# Nanobody mutations at the helix and strand surface of a DUF1806 protein

The target, a DUF1806 family protein from Paenibacillus: MKPLQKIDKKAVGLALETYQGQKAYIHAEVIPGGFLRNISVQIIQTYIAGDGPYRIALRTENEGWIRMENLTDYEIDEQGRLLIAGHDDQGRIMTAFELSLKPFLFGEEV

The starting nanobody: QVQLQESGGGLVQPGGSLRLSCAASGDISKFKVTGWYRQSPGKQRELVATISNSGTTLHVYSVKGRFTISRENAKNAWYLQMNSLKPEDTGVYYCHAGGNKRGGSWGQGTQVTVSS

Computed backbone of the complex, before any changes:
């Protein structure tokens, strides 16, 4: 697994904009308890804001919104998926968000 | 409606270079993002690199330092310079223009084969 890097606001914004107008799949987790796996959405518009830590938002069809806060790190993996994470003051991952044009399927490498 | 056409693919030895070009039939300044995807045998189509209309670039981890995307709005074109090619880079490369609220446009693909 490659290490995540600190969020570059312009790079993450571009990655999010790549998904605008497309159907995408989401995996997300928020500690202490929130979990989304393989949720399909039609993305209308994307946003990134802040100066570190960052926040993102996705507007979806049917009046849907997804918002993830306290984000610090990101990467684009070998399959082109956007991986974003937020850490607490002890460096523990408290928030994870993954965005993909392909489903997150059981039995396949992520 | 904008049509896209790739060129520059071919057969090359490992360590070699290729430059892909995407030519658009109309004004690309309206597309927020333009990019390159590839589909390797037996795999799904995957992002390779993308560039915004203002010049911000993004390359996936596996090609960082080897591939460089560039874009010329005035020529309605964008490019992928591929250096230090590996057999794993073999696949059909597609150009894409999008980033708008509705879907984008895709090219028909150009084959890149890296083999000794």
């Amino acid at each position: 697994m490659k290490p995540l890097q600190k969020i570059d606001k312009k790079a993450v914004g571009l990655a999010l904009e790549t998904y605008q107008g497309q159907k995408a799949y989401i995996h997300a987790e928020v500690i202490p308890g929130g979990f989304l796996r393989n949720i399909s959405v039609q993305i209308i518009q994307t946003y990134i804001a802040g100066d570190g830590p960052y926040r993102i938002a996705l507007r979806t069809e049917n009046e849907g919104w997804i918002r993830m806060e306290n984000l610090t790190d990101y990467e684009i993996d070998e399959q082109g998926r956007l991986l974003i994470a937020g850490h607490d003051d002890q460096g523990r991952i408290m928030t994870a968000f993954e965005l993909s044009l392909k489903p997150f399927l059981f039995g396949e490498e992520v | 409606q904008v049509q896209l056409q790739e060129s520059g693919g071919g057969l090359v030895q490992p360590g070699g270079s290729l430059r892909l070009s995407c030519a658009a039939s109309g004004d690309i300044s309206k597309f927020k993002v333009t990019g390159w995807y590839r589909q390797s045998p037996g795999k799904q189509r995957e992002l390779v690199a993308t560039i915004s209309n203002s010049g911000t670039t993004l390359h996936v981890y596996s090609v960082k330092g080897r591939f460089t995307i560039s874009r010329e709005n005035a020529k309605n074109a964008w490019y992928l310079q591929m250096n230090s090619l590996k057999p794993e880079d073999t696949g059909v490369y597609y150009c894409h223009a999008g980033g708008n609220k509705r879907g984008g446009s895709w090219g028909q693909g150009t084959q890149v084969t890296v083999s000794s």

The site spans the target's helical residues from Lys10 to Tyr19, the adjoining Gln20 to Gln22, the segment from Glu75 to Gly80, and Leu101 and Lys102. Initially, the binder's CDR2 lies against the helix, CDR3 hydrogen-bonds near its end, and the framework meets target Glu75 and Ile76. Numbering is sequential along each chain, without an antibody scheme.

All structures and changes in binding described here are computed, not measured. Each step mutates the reference, the best design up to that point.

## CDR3 and CDR1 along the target helix

Step 1 introduces Gly99→Leu/Arg102→Ser in CDR3, and the predicted result is an improvement. Binder Gly99 offered a backbone hydrogen bond to target Gln20, whereas leucine packs against Glu17 and Thr18. Arg102 only grazed target Gly21, while the shorter serine hydrogen-bonds to Gln22.

Elsewhere, binder Lys32, Ser52 and Leu58 gain packing on target Glu17, Leu14 and Ala11, respectively, while Val33 leaves Glu17 and framework Gln44 and Glu46 lose packing. A closer fit along the helix may explain the gain. Both mutations enter the reference.

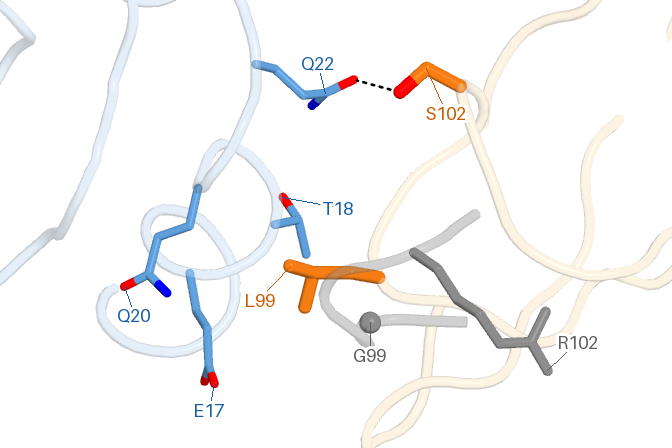
Gly99→Leu/Arg102→Ser beside target Glu17, Thr18, Gln20 and Gln22, with old side chains gray, new ones orange and target residues blue. Only one of the repeated predictions is pictured each time, with dashes for its possible hydrogen bonds; the text follows the consensus of the predictions, so the two can differ.

In step 2, the outcome of Lys32→Arg/Leu58→Phe/Leu99→Val is a large predicted loss of binding. The variant has no reliable docked structure, so explanations rest on the reference contacts. There, binder Lys32 forms a salt bridge with target Glu17, and Leu58 packs against Ala11, Leu14, Ala15 and Ile76. Arginine keeps the charge, but phenylalanine may crowd that hydrophobic patch, and valine may fall short of Leu99's partners.

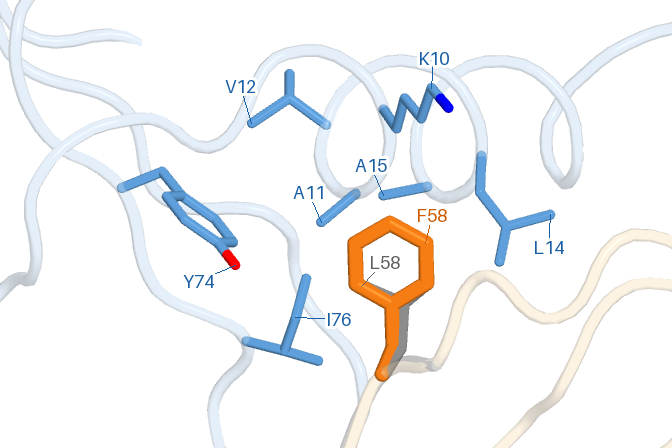
Leu58→Phe among target Ala11, Leu14, Ala15 and Ile76.

For step 3, modelling suggests that Lys32→His/Asn100→His strongly hinders recognition of the target. The binder's placement becomes uncertain. Histidine is short and mostly neutral, a poor substitute in the Glu17 salt bridge. In CDR3, its ring may not reproduce Asn100's hydrogen bond to the target Thr18 backbone or its packing on Gln22.

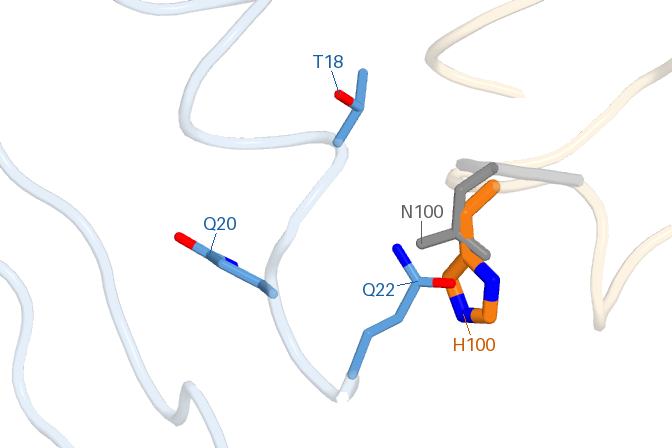
Asn100→His near target Thr18, Gln20 and Gln22.

Step 4 tests Lys32→His/Asn100→Thr, and the binder is predicted to fall far below the reference. No dependable complex emerges. Threonine can hydrogen-bond, but with less reach than asparagine. Because this step and the previous one share His32, losing the salt bridge could account for both.

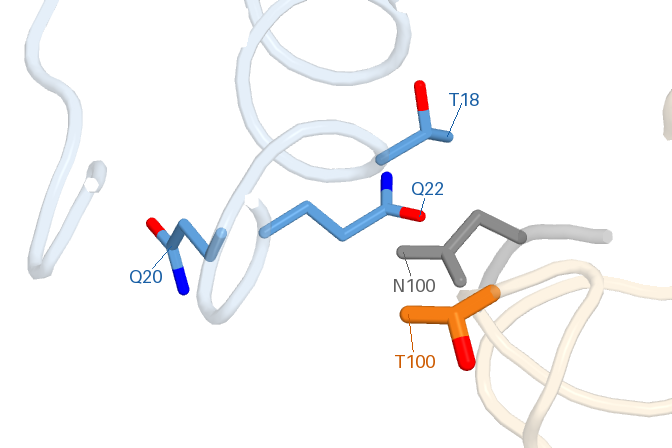
Asn100→Thr near target Thr18, Gln20 and Gln22.

Step 5, His59→Leu/Asn100→Glu, is a major predicted setback. The binding mode is unresolved even with Lys32 retained. Binder His59 only brushes target Ile76, while Asn100 hydrogen-bonds to the Thr18 backbone. Glutamate's charged side chain cannot donate a hydrogen bond and may be unwelcome near the carbonyls at a helix end.

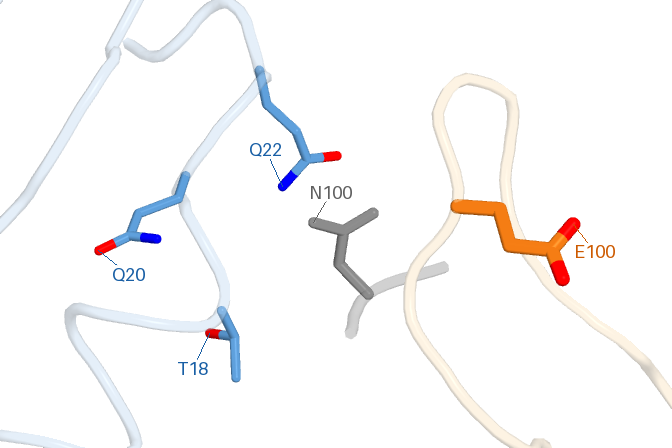
Asn100→Glu near target Thr18, Gln20 and Gln22.

## CDR2 and its neighbours around target Leu14

In step 6, Val33→Ile/Leu58→Ala gives a steep drop in predicted binding. The model cannot place the variant with confidence. Binder Val33 in CDR1 has only marginal contact with target Leu14, but Leu58 covers the patch between the helix and Ile76. Alanine would leave much of that surface uncovered, the likelier cause.

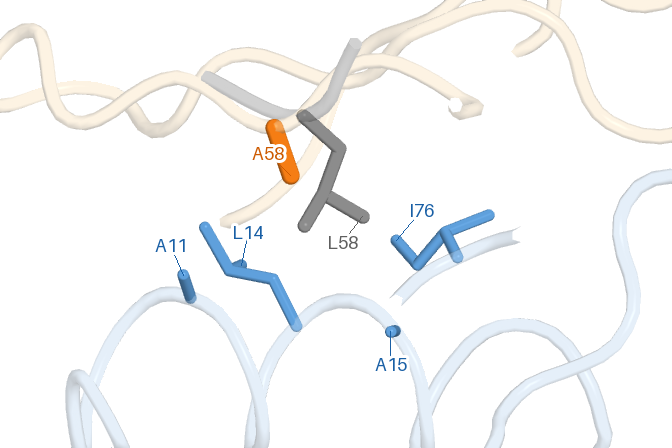
Leu58→Ala facing target Ala11, Leu14, Ala15 and Ile76.

Step 7 combines Lys32→Tyr/Thr56→Arg/Lys101→Tyr, which the model suggests severely impairs recognition. No clear orientation is found. Tyr32 gives up the charge pairing with target Glu17, and Arg56 puts a long, positive side chain where threonine packs on Lys10, Ala11 and Leu14. These costs may outweigh any relief from removing binder Lys101's like charge near target Lys102.

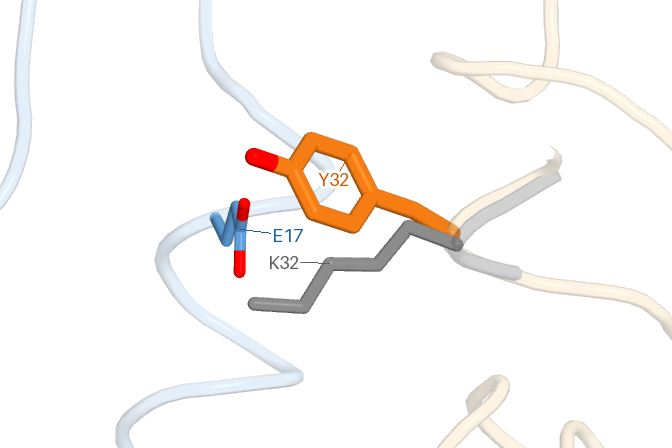
Lys32→Tyr beside target Glu17.

With Lys32→Thr/Leu58→Thr/Ser102→Arg in step 8, the binder is expected to underperform the reference by a wide margin. Its position on the target is uncertain. The threonines remove the charge facing target Glu17 and shrink the hydrophobic cover over Leu14, while restoring Arg102 probably sacrifices the hydrogen bond to Gln22.

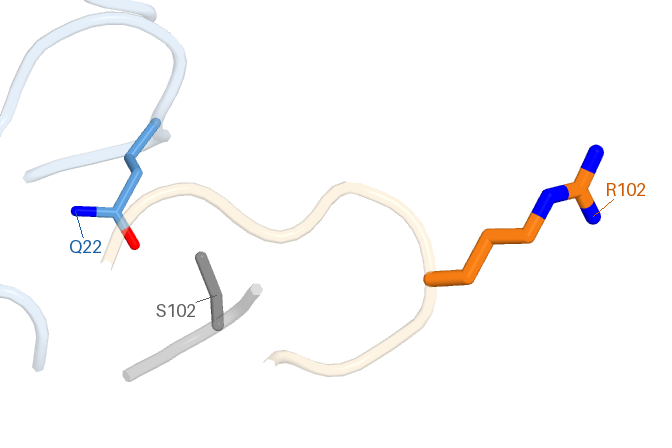
Ser102→Arg beside target Gln22.

In step 9, Thr56→Ser/Leu99→Ser amounts to a large computed setback. The complex is poorly defined. Both mutations strip nonpolar surface from binder residues lying on the helix: Thr56 against target Lys10, Ala11 and Leu14, and Leu99 against Glu17 and Thr18. Reduced packing is a plausible explanation.

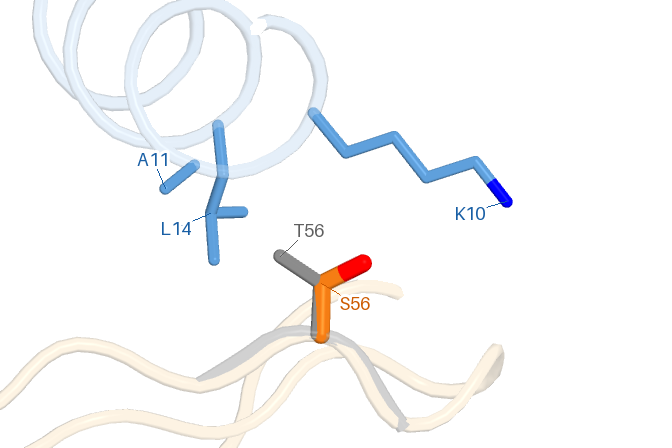
Thr56→Ser near target Lys10, Ala11 and Leu14.

The outcome of step 10, Thr57→Tyr/Leu58→Ile, is a predicted gain in binding. Binder Thr57 skimmed target Ala11, and tyrosine adds only a light touch on Leu14. Ile58 keeps the packing on Ala11, Leu14 and Ala15 but eases away from Ile76. Binder Ser52 loses its packing on Leu14, and Lys101 no longer sits close to target Lys102.

Relief of that repulsion, or the β-branched isoleucine steadying the strand, could help, but the contacts do not clearly explain the gain. Both mutations are carried forward.

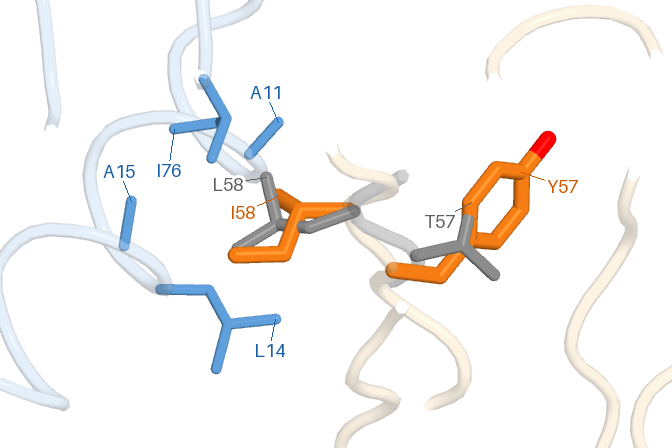
Thr57→Tyr/Leu58→Ile against target Ala11, Leu14, Ala15 and Ile76.

For step 11, the model indicates that Lys32→Ala/Thr50→Ser/Lys101→Arg greatly weakens recognition. It yields no trustworthy arrangement of the two proteins. Binder Thr50 and Lys101 make only slight contact with target Leu14 and Leu101, respectively, so the clearest sacrifice is Lys32's salt bridge and packing with Glu17.

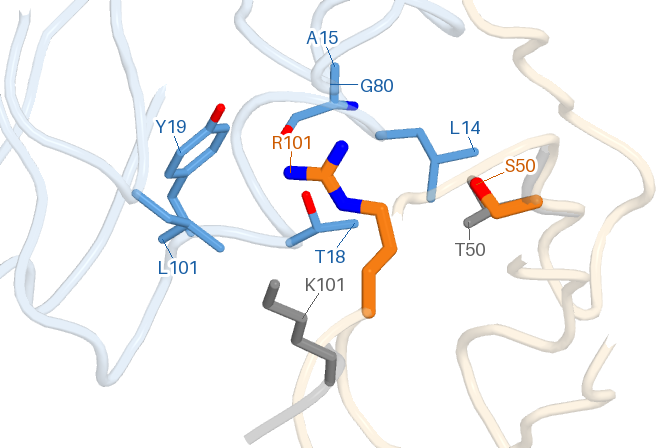
Thr50→Ser/Lys101→Arg near target Leu14, Thr18, Tyr19, Gly80 and Leu101.

Step 12 assesses Ile58→Leu/Leu99→Ser, and predicted binding is far below that of the reference. The docking is again indeterminate. Leucine at binder position 58 packed well in earlier designs, so suspicion falls on Ser99, shared with step 9, which probably cannot maintain the packing on target Glu17 and Thr18.

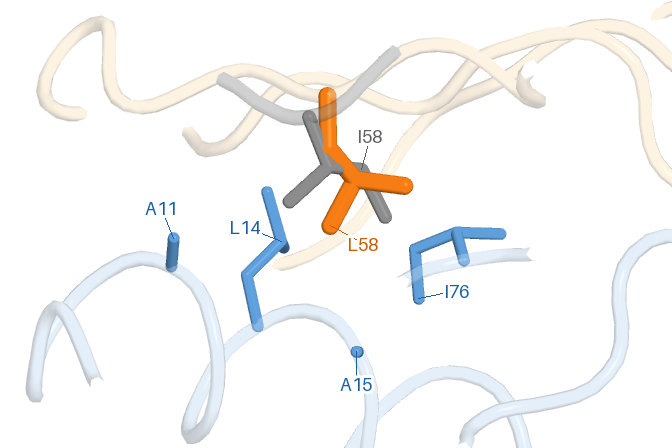
Ile58→Leu facing target Ala11, Leu14, Ala15 and Ile76.

## The helix end and the flanking CDR2 contacts

Step 13, Tyr57→Phe/Lys101→Arg/Ser102→Thr, is a predicted improvement. Binder Phe57 stays at the margin of target Ala11 and Leu14, and Thr102 preserves the hydrogen bond to Gln22. The main difference is at position 101, where lysine merely grazed target Leu101. Arginine packs on Thr18, Tyr19 and Leu101, hydrogen-bonds to Thr18, Tyr19 and the Gly80 backbone, and adds a backbone-to-backbone bond with Thr18.

Binder Ser52 regains target Leu14, while Leu99 loses its helix packing and Asn100 its bond to the Thr18 backbone. Arginine's reach and multiple hydrogen-bond donors plausibly outweigh these losses, although it is not tested alone and did not rescue step 11. All three mutations join the reference.

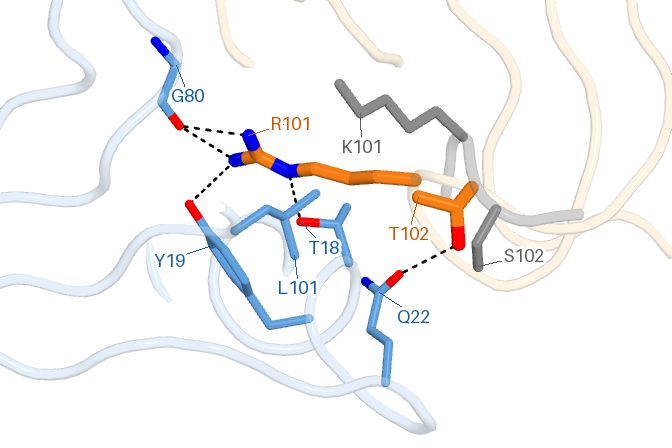
Lys101→Arg/Ser102→Thr among target Thr18, Tyr19, Gln22, Gly80 and Leu101.

In step 14, Ile51→Leu/Ser52→Asn brings a large loss of computed binding. No convincing bound structure results. Binder Ile51 has no consistent target contact but may support the shape of CDR2. Ser52 packs on target Leu14, where a larger, polar amide may fit poorly.

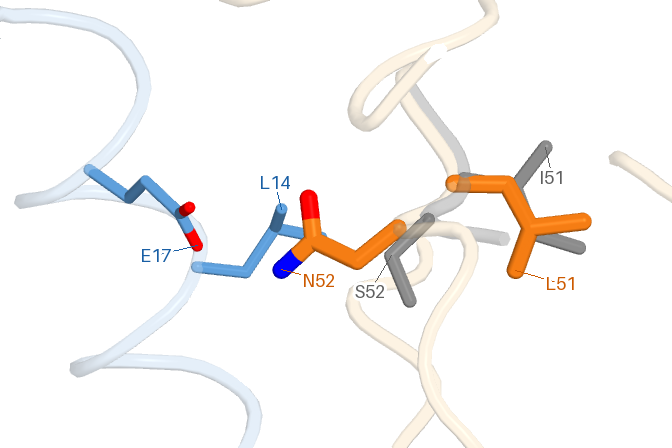
Ile51→Leu/Ser52→Asn near target Leu14 and Glu17.

Modelling of step 15 suggests that Thr56→Tyr/Asn100→Pro sharply reduces recognition. The interface cannot be defined reliably. Tyrosine may be too bulky where binder Thr56 meets target Lys10 and Leu14. Asn100 now packs on Thr18 and Gln22 and hydrogen-bonds to the Gln20 backbone; proline has no hydrogen-bond donor and could distort CDR3.

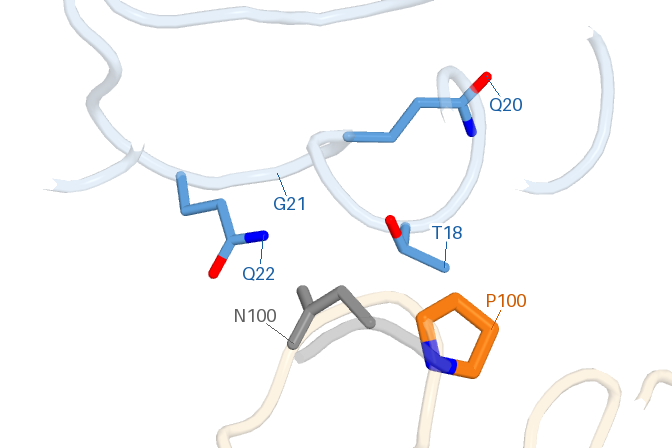
Asn100→Pro beside target Thr18, Gln20, Gly21 and Gln22.

Step 16 evaluates Val33→Ala/Thr56→Ser/Asn100→Asp, and the binder is predicted to trail the reference badly. Its placement remains doubtful. Ala33 and Ser56 trim carbon near target Leu14, though Val33's contact was slight. Aspartate keeps asparagine's shape but replaces its donor with a negative charge, probably a poor match for the Gln20 backbone.

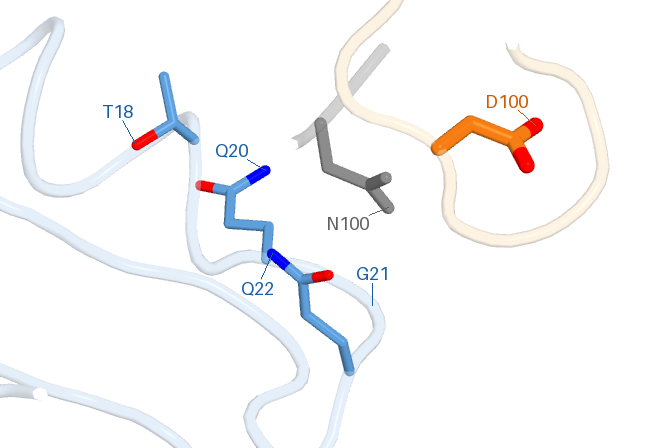
Asn100→Asp beside target Thr18, Gln20, Gly21 and Gln22.

Step 17, Lys32→Arg/Thr50→Ala/Arg101→Leu, is a severe predicted setback. Here the altered contacts can be examined. Binder Arg32 packs on target Thr18 and abandons the Glu17 salt bridge, despite its positive charge. Ala50 scarcely reaches Leu14, on which threonine packed.

Binder Leu101 loses arginine's hydrogen bonds and only skims target Thr18 and Gly80. The bonds from binder Gln44 to target Lys102 and from Thr102 to Gln22 also disappear, as does Asn100's packing on Thr18, suggesting that the interface loosens broadly.

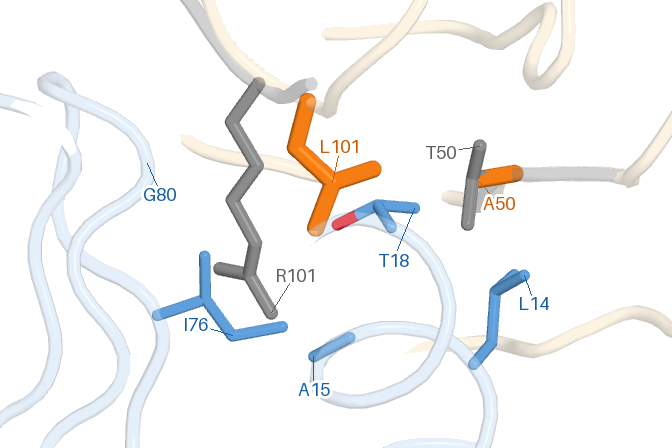
Thr50→Ala/Arg101→Leu near target Leu14, Ala15, Thr18, Ile76 and Gly80.

In step 18, the outcome of His59→Phe/Thr102→Gln is a large predicted decline in binding. The model settles on no reliable complex. Binder His59 is peripheral to target Ile76, so its contacts explain little. Glutamine may be too long to reproduce Thr102's hydrogen bond to Gln22, consistent with serine and threonine making that bond where the original arginine does not.

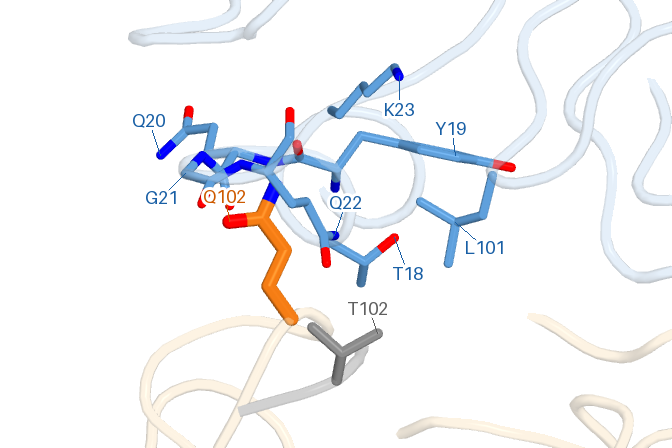
Thr102→Gln near target Gln20, Gly21, Gln22 and Lys23.

## The resulting interface

The best design is that of step 13: QVQLQESGGGLVQPGGSLRLSCAASGDISKFKVTGWYRQSPGKQRELVATISNSGTFIHVYSVKGRFTISRENAKNAWYLQMNSLKPEDTGVYYCHAGLNRTGGSWGQGTQVTVSS

It differs from the start by Thr57→Phe/Leu58→Ile/Gly99→Leu/Lys101→Arg/Arg102→Thr. Its predicted binding is far better, and its interface is modelled with confidence.

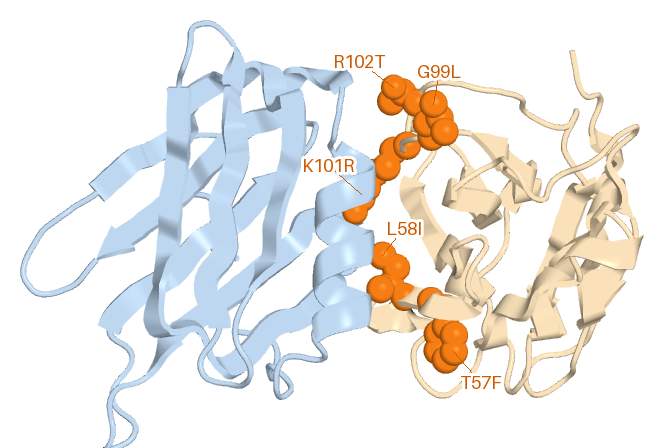
The final complex, with the target pale blue, the binder pale orange and side chains that differ from the start as orange spheres.

Every step changes several residues, so preferences at single positions are inferences. Along the helix, the predictions favor a medium-sized aliphatic side chain at binder position 58, covering target Ala11, Leu14, Ala15 and Ile76. Compact Thr50, Ser52 and Thr56 surround Leu14, and Lys32 pairs with Glu17.

At the helix end, they favor hydrogen bonding: a neutral amide at binder position 100, arginine at 101 reaching target Thr18, Tyr19 and Gly80, and a short hydroxyl side chain at 102 for Gln22. The unmutated framework completes the interface, with Val60 and Tyr61 on target Ile76, Lys64 paired with Glu75, and Gln44 bonded to Lys102.

The predictions disfavor combinations that replace binder Lys32 or Asn100, shrink or enlarge the residues at 56 and 58, shorten Leu99, put leucine at 101 or place a long side chain at 102.